Target, a bacterial MmcQ-like protein: MTLDNFQAFCLSLPDVTEEFPFGPDTLVYKVKGKMFALAGIDTFESINLKCDPEEALELRERYQAVVPGYHMNKKHWNTVHLDHSIGDTMLRDWIKRSYDLVRASLPKKDR

Starting binder, a 75-residue minibinder: MTAEELLRALERLIRRMMRRMRRAGVSRRIRRKVRRRMRRLVRRAVASGDPKEEVFRRVRRLLILIFQWYLRRAR

Structure prediction before any mutation:
Amino acid sequence: MTLDNFQAFCLSLPDVTEEFPFGPDTLVYKVKGKMFALAGIDTFESINLKCDPEEALELRERYQAVVPGYHMNKKHWNTVHLDHSIGDTMLRDWIKRSYDLVRASLPKKDR
Amino acid sequence: MTAEELLRALERLIRRMMRRMRRAGVSRRIRRKVRRRMRRLVRRAVASGDPKEEVFRRVRRLLILIFQWYLRRAR
């Protein structure tokens, strides 16, 4: 997955904004103001995704590229290394899962 | 638009942004870092294979967001 493909997929989802809230290297996608995906743009070697805590542990055990979220709440966030071991279809699925998880946590009026 | 037209348009935008940052007092060290970051984004975008107009809009958006972040800090 390239940075451009990552950007295009995130922006294809409803109500998504693209921001640099933590500095010019950290690209963040939010749904209705809540983060669901983050990446460093200088190297683009990993992405951070929100995940159900039990699923997050299972993914870390199953996939060497999946580790506890760097600089994020490790219970709810994974870092996925873009080392080509995870296919783009699966990455898009995981991005969509993160988006859905975050959207489901919004106040009823924002869903 | 062609790949060459895409690159030229994005490079013109970067040059304008660098001039505006210099006028706003952003140091040469920071401007060189920002230009390198922006050019890296442009290089990656050219490899995408998507329609060039869509690539232009997406990359331009990122360049503007980065540019605005640095201008806000310069104040």
């Amino acid at each position: 997955m390239t940075l451009d493909n990552f950007q295009a997929f995130c922006l294809s989802l409803p109500d998504v904004t693209e921001e640099f809230p933590f500095g010019p290297d950290t690209l963040v996608y939010k749904v209705k103001g809540k983060m669901f995906a983050l990446a460093g743009i200088d190297t683009f070697e990993s992405i951070n995704l929100k995940c159900d805590p039990e699923e997050a542990l299972e993914l870390r055990e199953r996939y060497q590229a999946v580790v506890p979220g760097y600089h994020m709440n490790k219970k709810h966030w994974n870092t996925v290394h873009l080392d080509h071991s995870i296919g783009d279809t699966m990455l898009r699925d995981w991005i969509k899962r993160s988006y859905d998880l975050v959207r489901a946590s919004l106040p009823k009026k924002d869903r | 638009m062609t790949a060459e037209e895409l690159l030229r348009a994005l490079e013109r935008l970067i040059r304008r942004m660098m001039r505006r940052m210099r006028r706003a007092g952003v140091s040469r060290r920071i401007r060189r870092k920002v230009r390198r970051r922006m050019r890296r984004l442009v290089r990656r975008a050219v490899a995408s294979g998507d329609p060039k107009e869509e690539v232009f809009r997406r990359v331009r958006r990122l360049l503007i967001l980065i540019f605005q972040w640095y201008l806000r800090r310069a104040r």

The site combines an exposed hydrophobic patch (target F20, P24, L27 and I41) with acidic residues (target D4, E18, D25 and D42). The binder meets it with helix 2, helix 3 and the loop between them. Every structure here, and every gain, loss or tie, is computed rather than measured. Each candidate is compared with the parent sequence, the best design so far.

## Candidate 1

Problem: What is the predicted binding outcome of V55M with R61I, both in helix 3?

Solution: A large reduction, with no reliable pose. Binder V55 only grazes target D4, while R61 forms a salt bridge with target E18 that isoleucine cannot make. That loss may matter, but the two mutations are not separated.

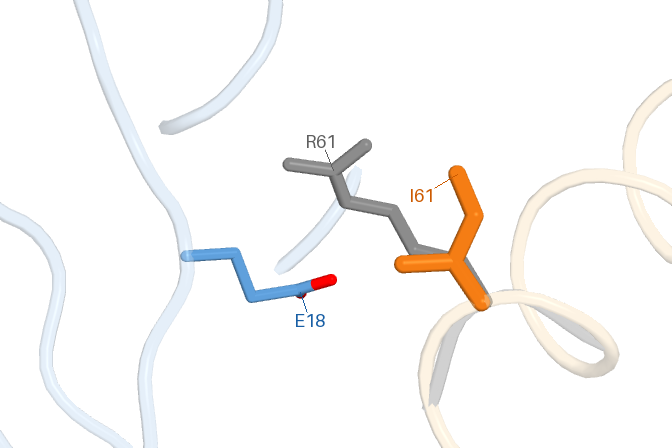
R61I near target E18, with the variant laid onto the earlier pose; in close-ups the old side chain is gray, the new one orange and target residues blue. Here and below, any dashes link polar atoms that lie close in one sampled model; the text follows the consensus of the predictions, so the two can differ.

## Candidate 2

Problem: Say we engineer L65R into helix 3. Is a gain, a loss or no real change expected?

Solution: A large loss, and the model cannot place the binder confidently. The leucine rests against target E18 and F20. Arginine might seem a partner for the glutamate, but it probably covers the aromatic ring poorly.

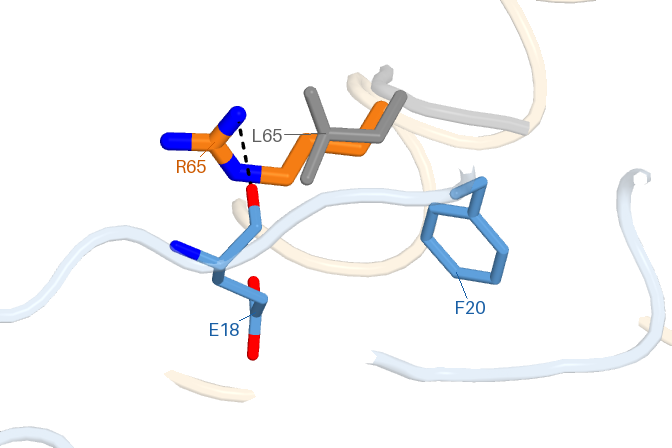
L65R with target E18 and F20.

## Candidate 3

Problem: Could R37F, in helix 2, cost the binder some of its predicted grip?

Solution: Yes, the grip loosens and the pose becomes uncertain. The arginine lies against target P24, D25 and I41 and pairs with D42. This acidic corner likely needs the positive charge that phenylalanine lacks.

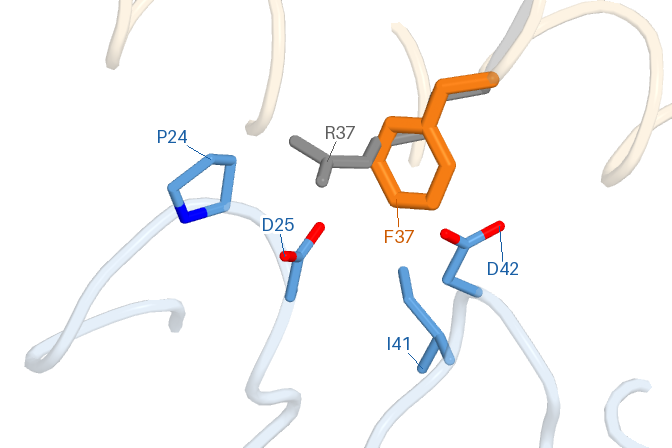
R37F with target P24, D25, I41 and D42.

## Candidate 4

Problem: Do R58H and I66Q, in helix 3, compromise modelled recognition of the target?

Solution: No, recognition is about the same. H58 trades a salt bridge to target D4 for a hydrogen bond, keeping its contacts with Q7 and A8. Q66 stays on target F20 and adds a hydrogen bond to the P24 backbone. Gains and losses may cancel, and the parent stays.

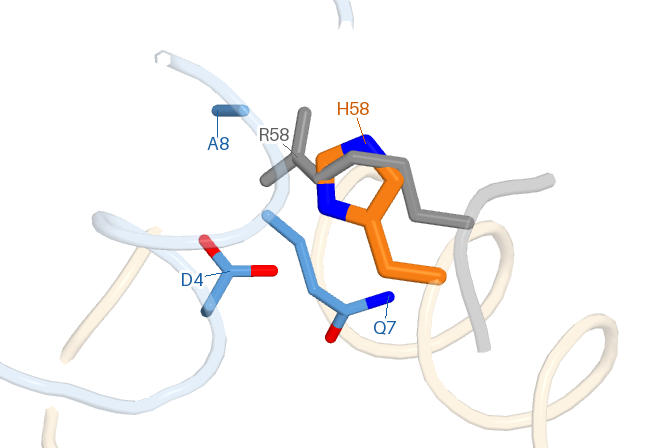
R58H with target D4, Q7 and A8.

## Candidate 5

Problem: Does the variant with R58F, L65N and I66V represent a predicted improvement?

Solution: No, a large regression, without a dependable pose. These helix 3 mutations remove the charge facing target D4 and shrink two side chains covering target F20. Any of them could be responsible.

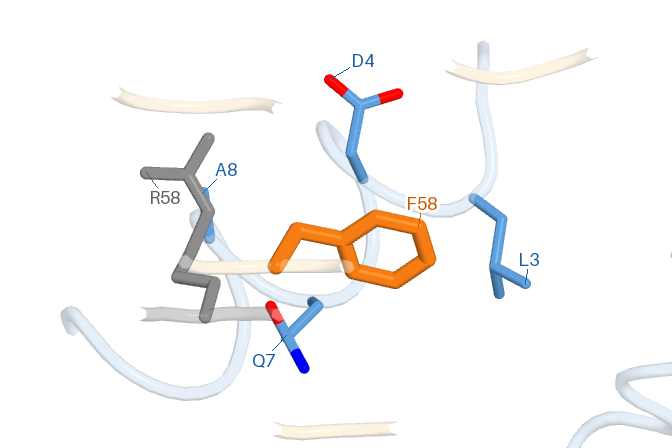
R58F with target L3, D4, Q7 and A8.

## Candidate 6

Problem: What is the computed outcome of L62M with I66R, in helix 3?

Solution: A large reduction, again with no trustworthy pose. Binder L62 nestles among target Q7, E18, F20 and L27, and I66 touches F20. A reshaped central contact or a charge against the ring could each do harm.

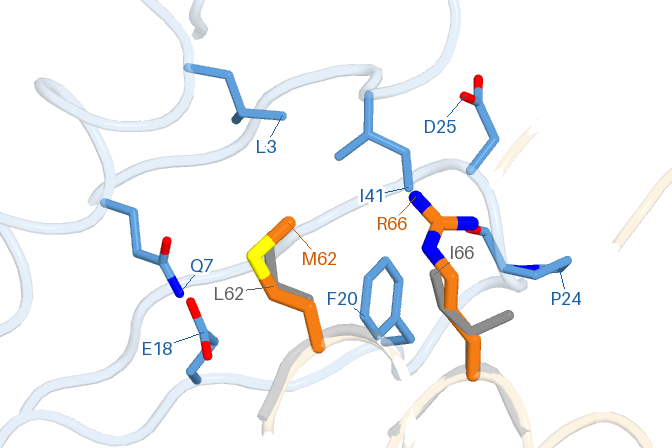
L62M and I66R, laid onto the earlier pose, with target L3, Q7, E18, F20, P24, D25 and I41.

## Candidate 7

Problem: Say we put F56Y and I66L into helix 3. Predicted gain, loss or no real change?

Solution: A gain, and both enter the parent sequence. Where I66 touches only target F20, leucine also reaches P24 and I41, and binder R37 gains a salt bridge to target D25. Wider hydrophobic coverage is a plausible cause, though F56Y, which makes no steady contact, may contribute.

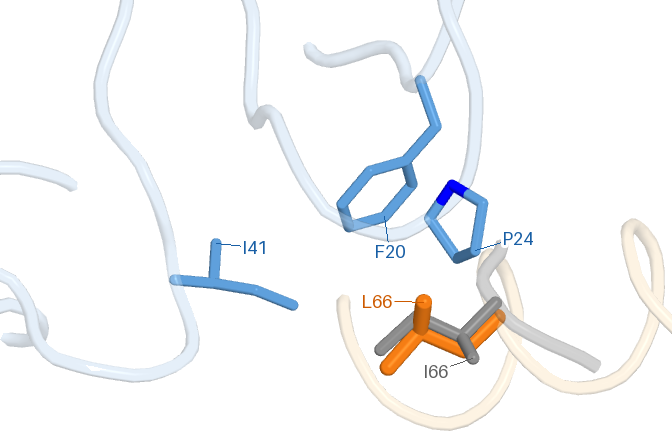
I66L with target F20, P24 and I41.

## Candidate 8

Problem: Could D50L in the loop, with V59R and I64Y in helix 3, weaken the modelled grip?

Solution: No, the grip tightens, and all three carry forward. Binder D50 holds a negative charge near target D4, whereas leucine simply packs there. Position 59 goes from scarcely touching D4 to forming a salt bridge with it, as binder R58 loses its own. Position 64 has no steady contact before or after. Relief of repulsion may help, but no mutation is tested alone.

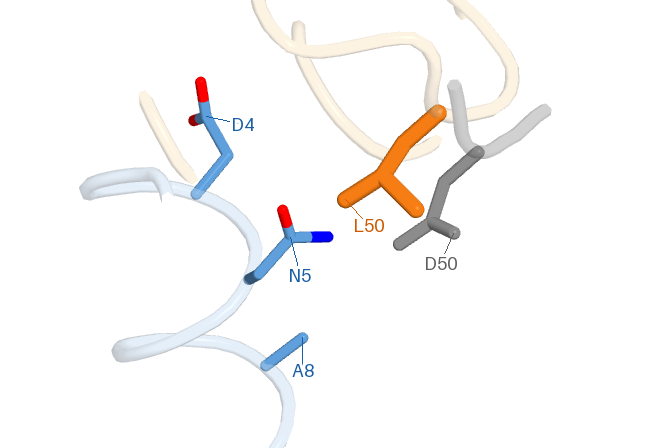
D50L with target D4, N5 and A8.

## Candidate 9

Problem: Do L65I and L66M, in helix 3, compromise predicted recognition?

Solution: Yes, severely. I65 keeps target F20 but loses E18, and M66 keeps P24 but loses F20. Binder R37 also loses its salt bridge to target D42. All these side chains are hydrophobic, so shape appears to matter too.

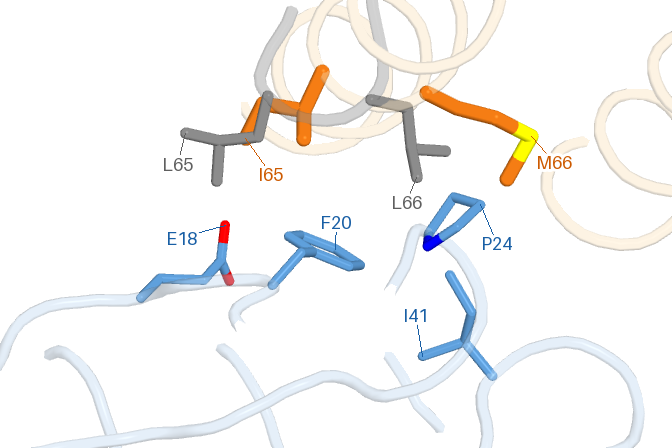
L65I and L66M with target E18, F20, P24 and I41.

## Candidate 10

Problem: Is the L66M and Y70E variant of helix 3 expected to bind better?

Solution: No, a regression. This time M66 keeps target F20 and P24 and adds I41, but E70 hardly reaches the P24 that tyrosine covers. Swapping a ring for an acid near this acidic surface is a likely cost, though not an isolated one.

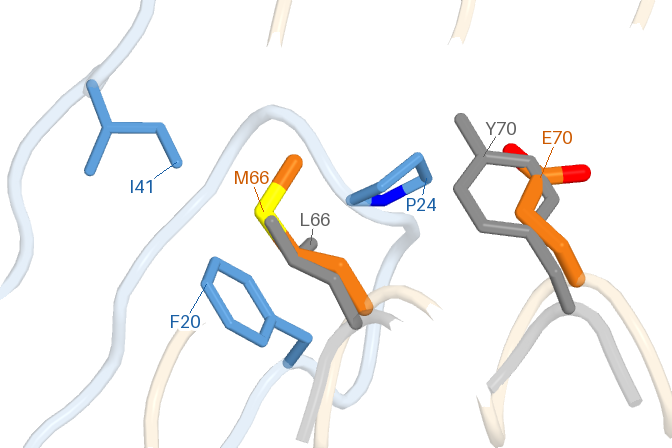
L66M and Y70E with target F20, P24 and I41.

## Candidate 11

Problem: What is the predicted outcome of L71I, late in helix 3?

Solution: A reduction. Neither side chain steadily touches the target, so contacts do not explain it. Beta-branched isoleucine may suit the helix less well.

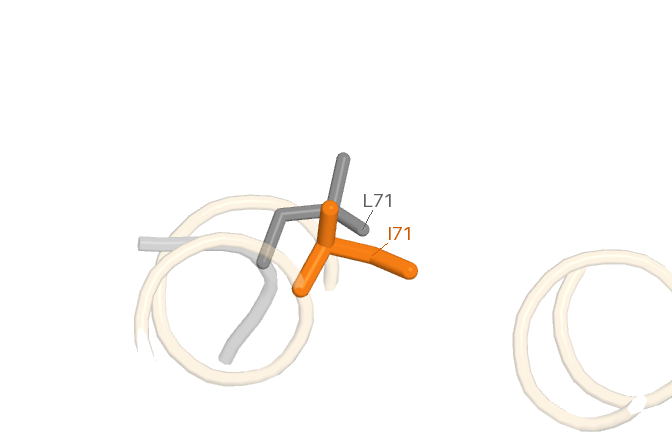
L71I, with no target residue close enough to draw.

## Candidate 12

Problem: Say we engineer L41W into helix 2. Computed gain, loss or no real change?

Solution: A loss. Tryptophan touches target I41 just as leucine does, so its bulk buys no new partner. Binder R40 loses target D42 while R37 gains a salt bridge to D25, leaving the cause unclear.

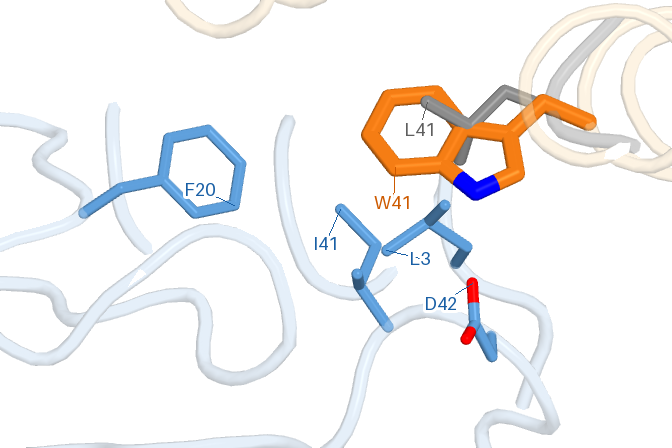
L41W with target L3, F20, I41 and D42.

## Candidate 13

Problem: Could R37K, in helix 2, cost some predicted grip?

Solution: No, the grip stays much as before, and the parent is retained. Lysine keeps the salt bridge to target D42, adds one to D25 and hydrogen-bonds to the P24 backbone, while binder R40 loses D42. Either positive residue seems acceptable here.

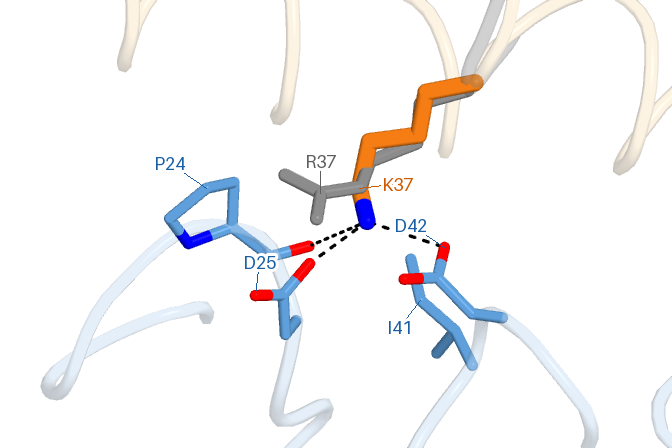
R37K with target P24, D25, I41 and D42.

## Candidate 14

Problem: Does A45Q, in the loop, compromise modelled recognition?

Solution: No, recognition improves, and the mutation is kept. Both residues barely brush target D4, but their neighbors shift. Binder R44 leaves target T43 and gains L3, the A47 backbone hydrogen-bonds to target D4, and L50 reaches target A8. The benefit probably comes from reseating the loop.

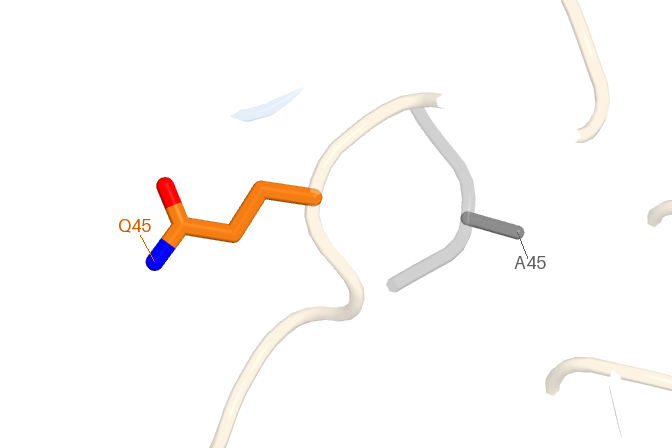
A45Q, with the old binder laid onto the new pose and no target residue close enough to draw.

## Candidate 15

Problem: Do R44V in the loop and W69F in helix 3 represent a predicted improvement?

Solution: No, a large regression. V44 still touches target L3, and F69 still covers target G23 and P24. However, the contacts of binder A47 with target D4 and L50 with target A8 weaken or vanish, suggesting a disturbed loop.

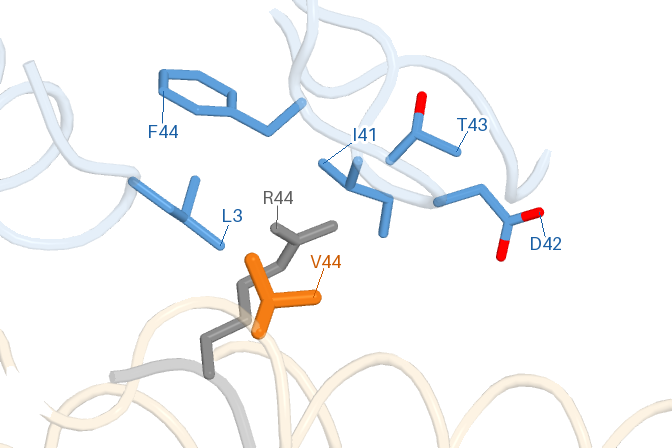
R44V with target L3, I41, D42, T43 and F44.

## Candidate 16

Problem: What is the computed outcome of the loop mutation R44I alone?

Solution: A large reduction. Isoleucine preserves the contact with target L3, yet binder L50 loses target A8 and R58 loses target L11. Arginine's length or charge may help seat this region in a way that a short, branched side chain cannot.

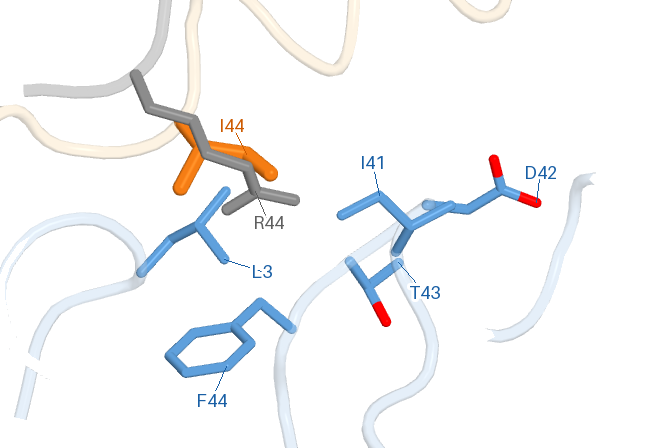
R44I with target L3, I41, D42, T43 and F44.

## Candidate 17

Problem: Say we combine L7K in helix 1 with R37K in helix 2. Predicted gain, loss or no real change?

Solution: A gain, and both join the parent sequence. Lysine 37 keeps the arginine's salt bridge to target D42, adding one to D25 and a hydrogen bond to the P24 backbone. Binder position 7 has no steady contact either way. Since R37K alone was neutral on an earlier parent, the gain may depend on L7K or the altered loop.

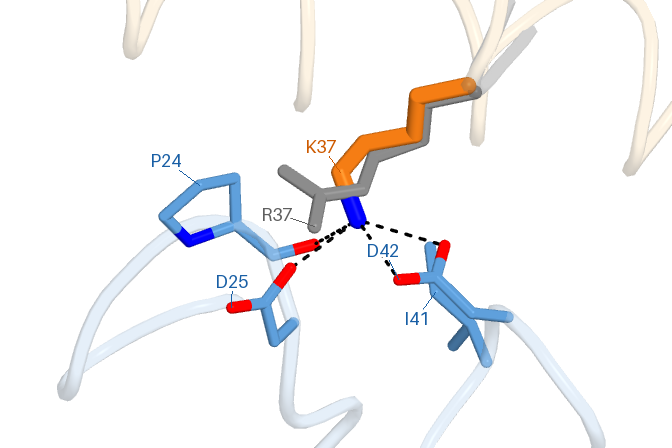
R37K with target P24, D25, I41 and D42.

## Candidate 18

Problem: Could K37R in helix 2 and V55L in helix 3 loosen the modelled grip?

Solution: Yes, sharply. Arginine gives up the salt bridge to target D25 and the hydrogen bond to P24. L55 touches target D4 as valine does, but binder L50 loses target A8. Arginine was tolerated earlier, so crowding at 55 is a suspect, though unproven.

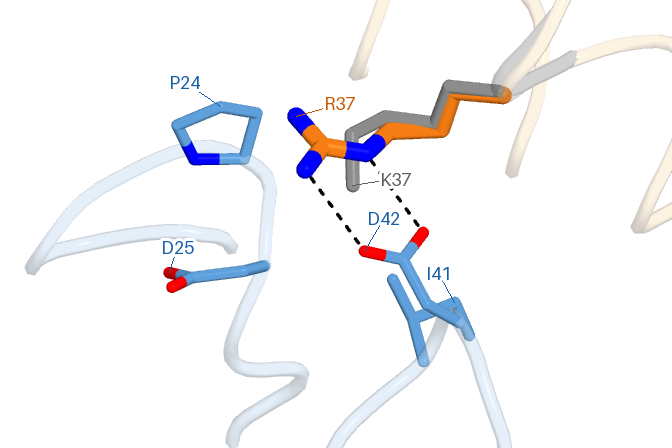
K37R with target P24, D25, I41 and D42.

## Candidate 19

Problem: Do R44K in the loop and L65Q in helix 3 compromise predicted recognition?

Solution: Yes, recognition suffers. K44 keeps target L3 and adds hydrogen bonds to the I41 and D42 backbone. Q65 keeps target F20 and hydrogen-bonds to E18 instead of packing against it. The extra bonds may not repay the loss of leucine's hydrophobic surface, though either mutation could be at fault.

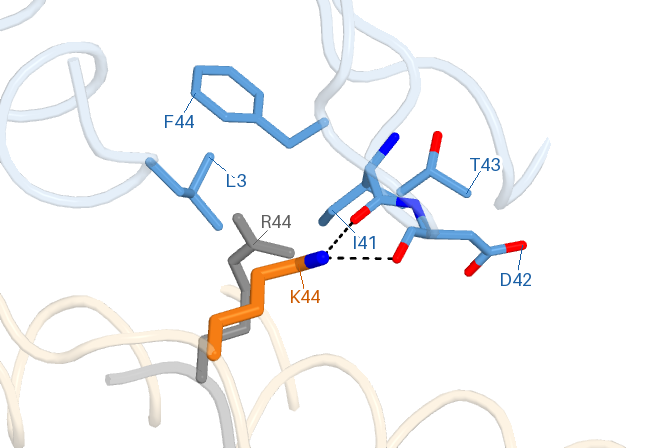
R44K with target L3, I41, D42, T43 and F44.

## The resulting design

Candidate 17 is the best overall, predicted to bind far better than the start, with a confidently modelled interface. It carries L7K, R37K, A45Q, D50L, F56Y, V59R, I64Y and I66L.

Final sequence: MTAEELKRALERLIRRMMRRMRRAGVSRRIRRKVRRKMRRLVRRQVASGLPKEEVYRRRRRLLYLLFQWYLRRAR

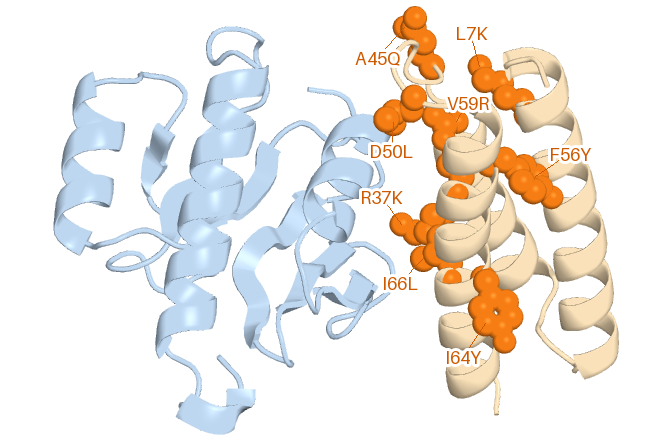
The whole final complex, with the target pale blue, the binder pale orange and side chains that differ from the start as orange spheres.

## What the target wants

The predictions favor a hydrophobic stripe on helix 3: binder L62, L65 and L66 around target F20, with W69 and Y70 over target P24. Around it they favor positive charge, with lysine or arginine at binder 37 facing target D25 and D42, and R59 facing target D4. In the loop they favor R44 against target L3, glutamine at 45, and leucine at 50 over target D4, N5 and A8. Binder R58 extends the contact along target Q7, A8 and L11.

The predictions disfavor an uncharged ring at binder 37, extra bulk at 41, and a short, branched residue at 44. Every candidate replacing L65 or enlarging V55 also fares worse, although most carry other mutations. Acidic side chains near the target's own acids look best avoided, and even positions without target contacts, such as binder 71, deserve care.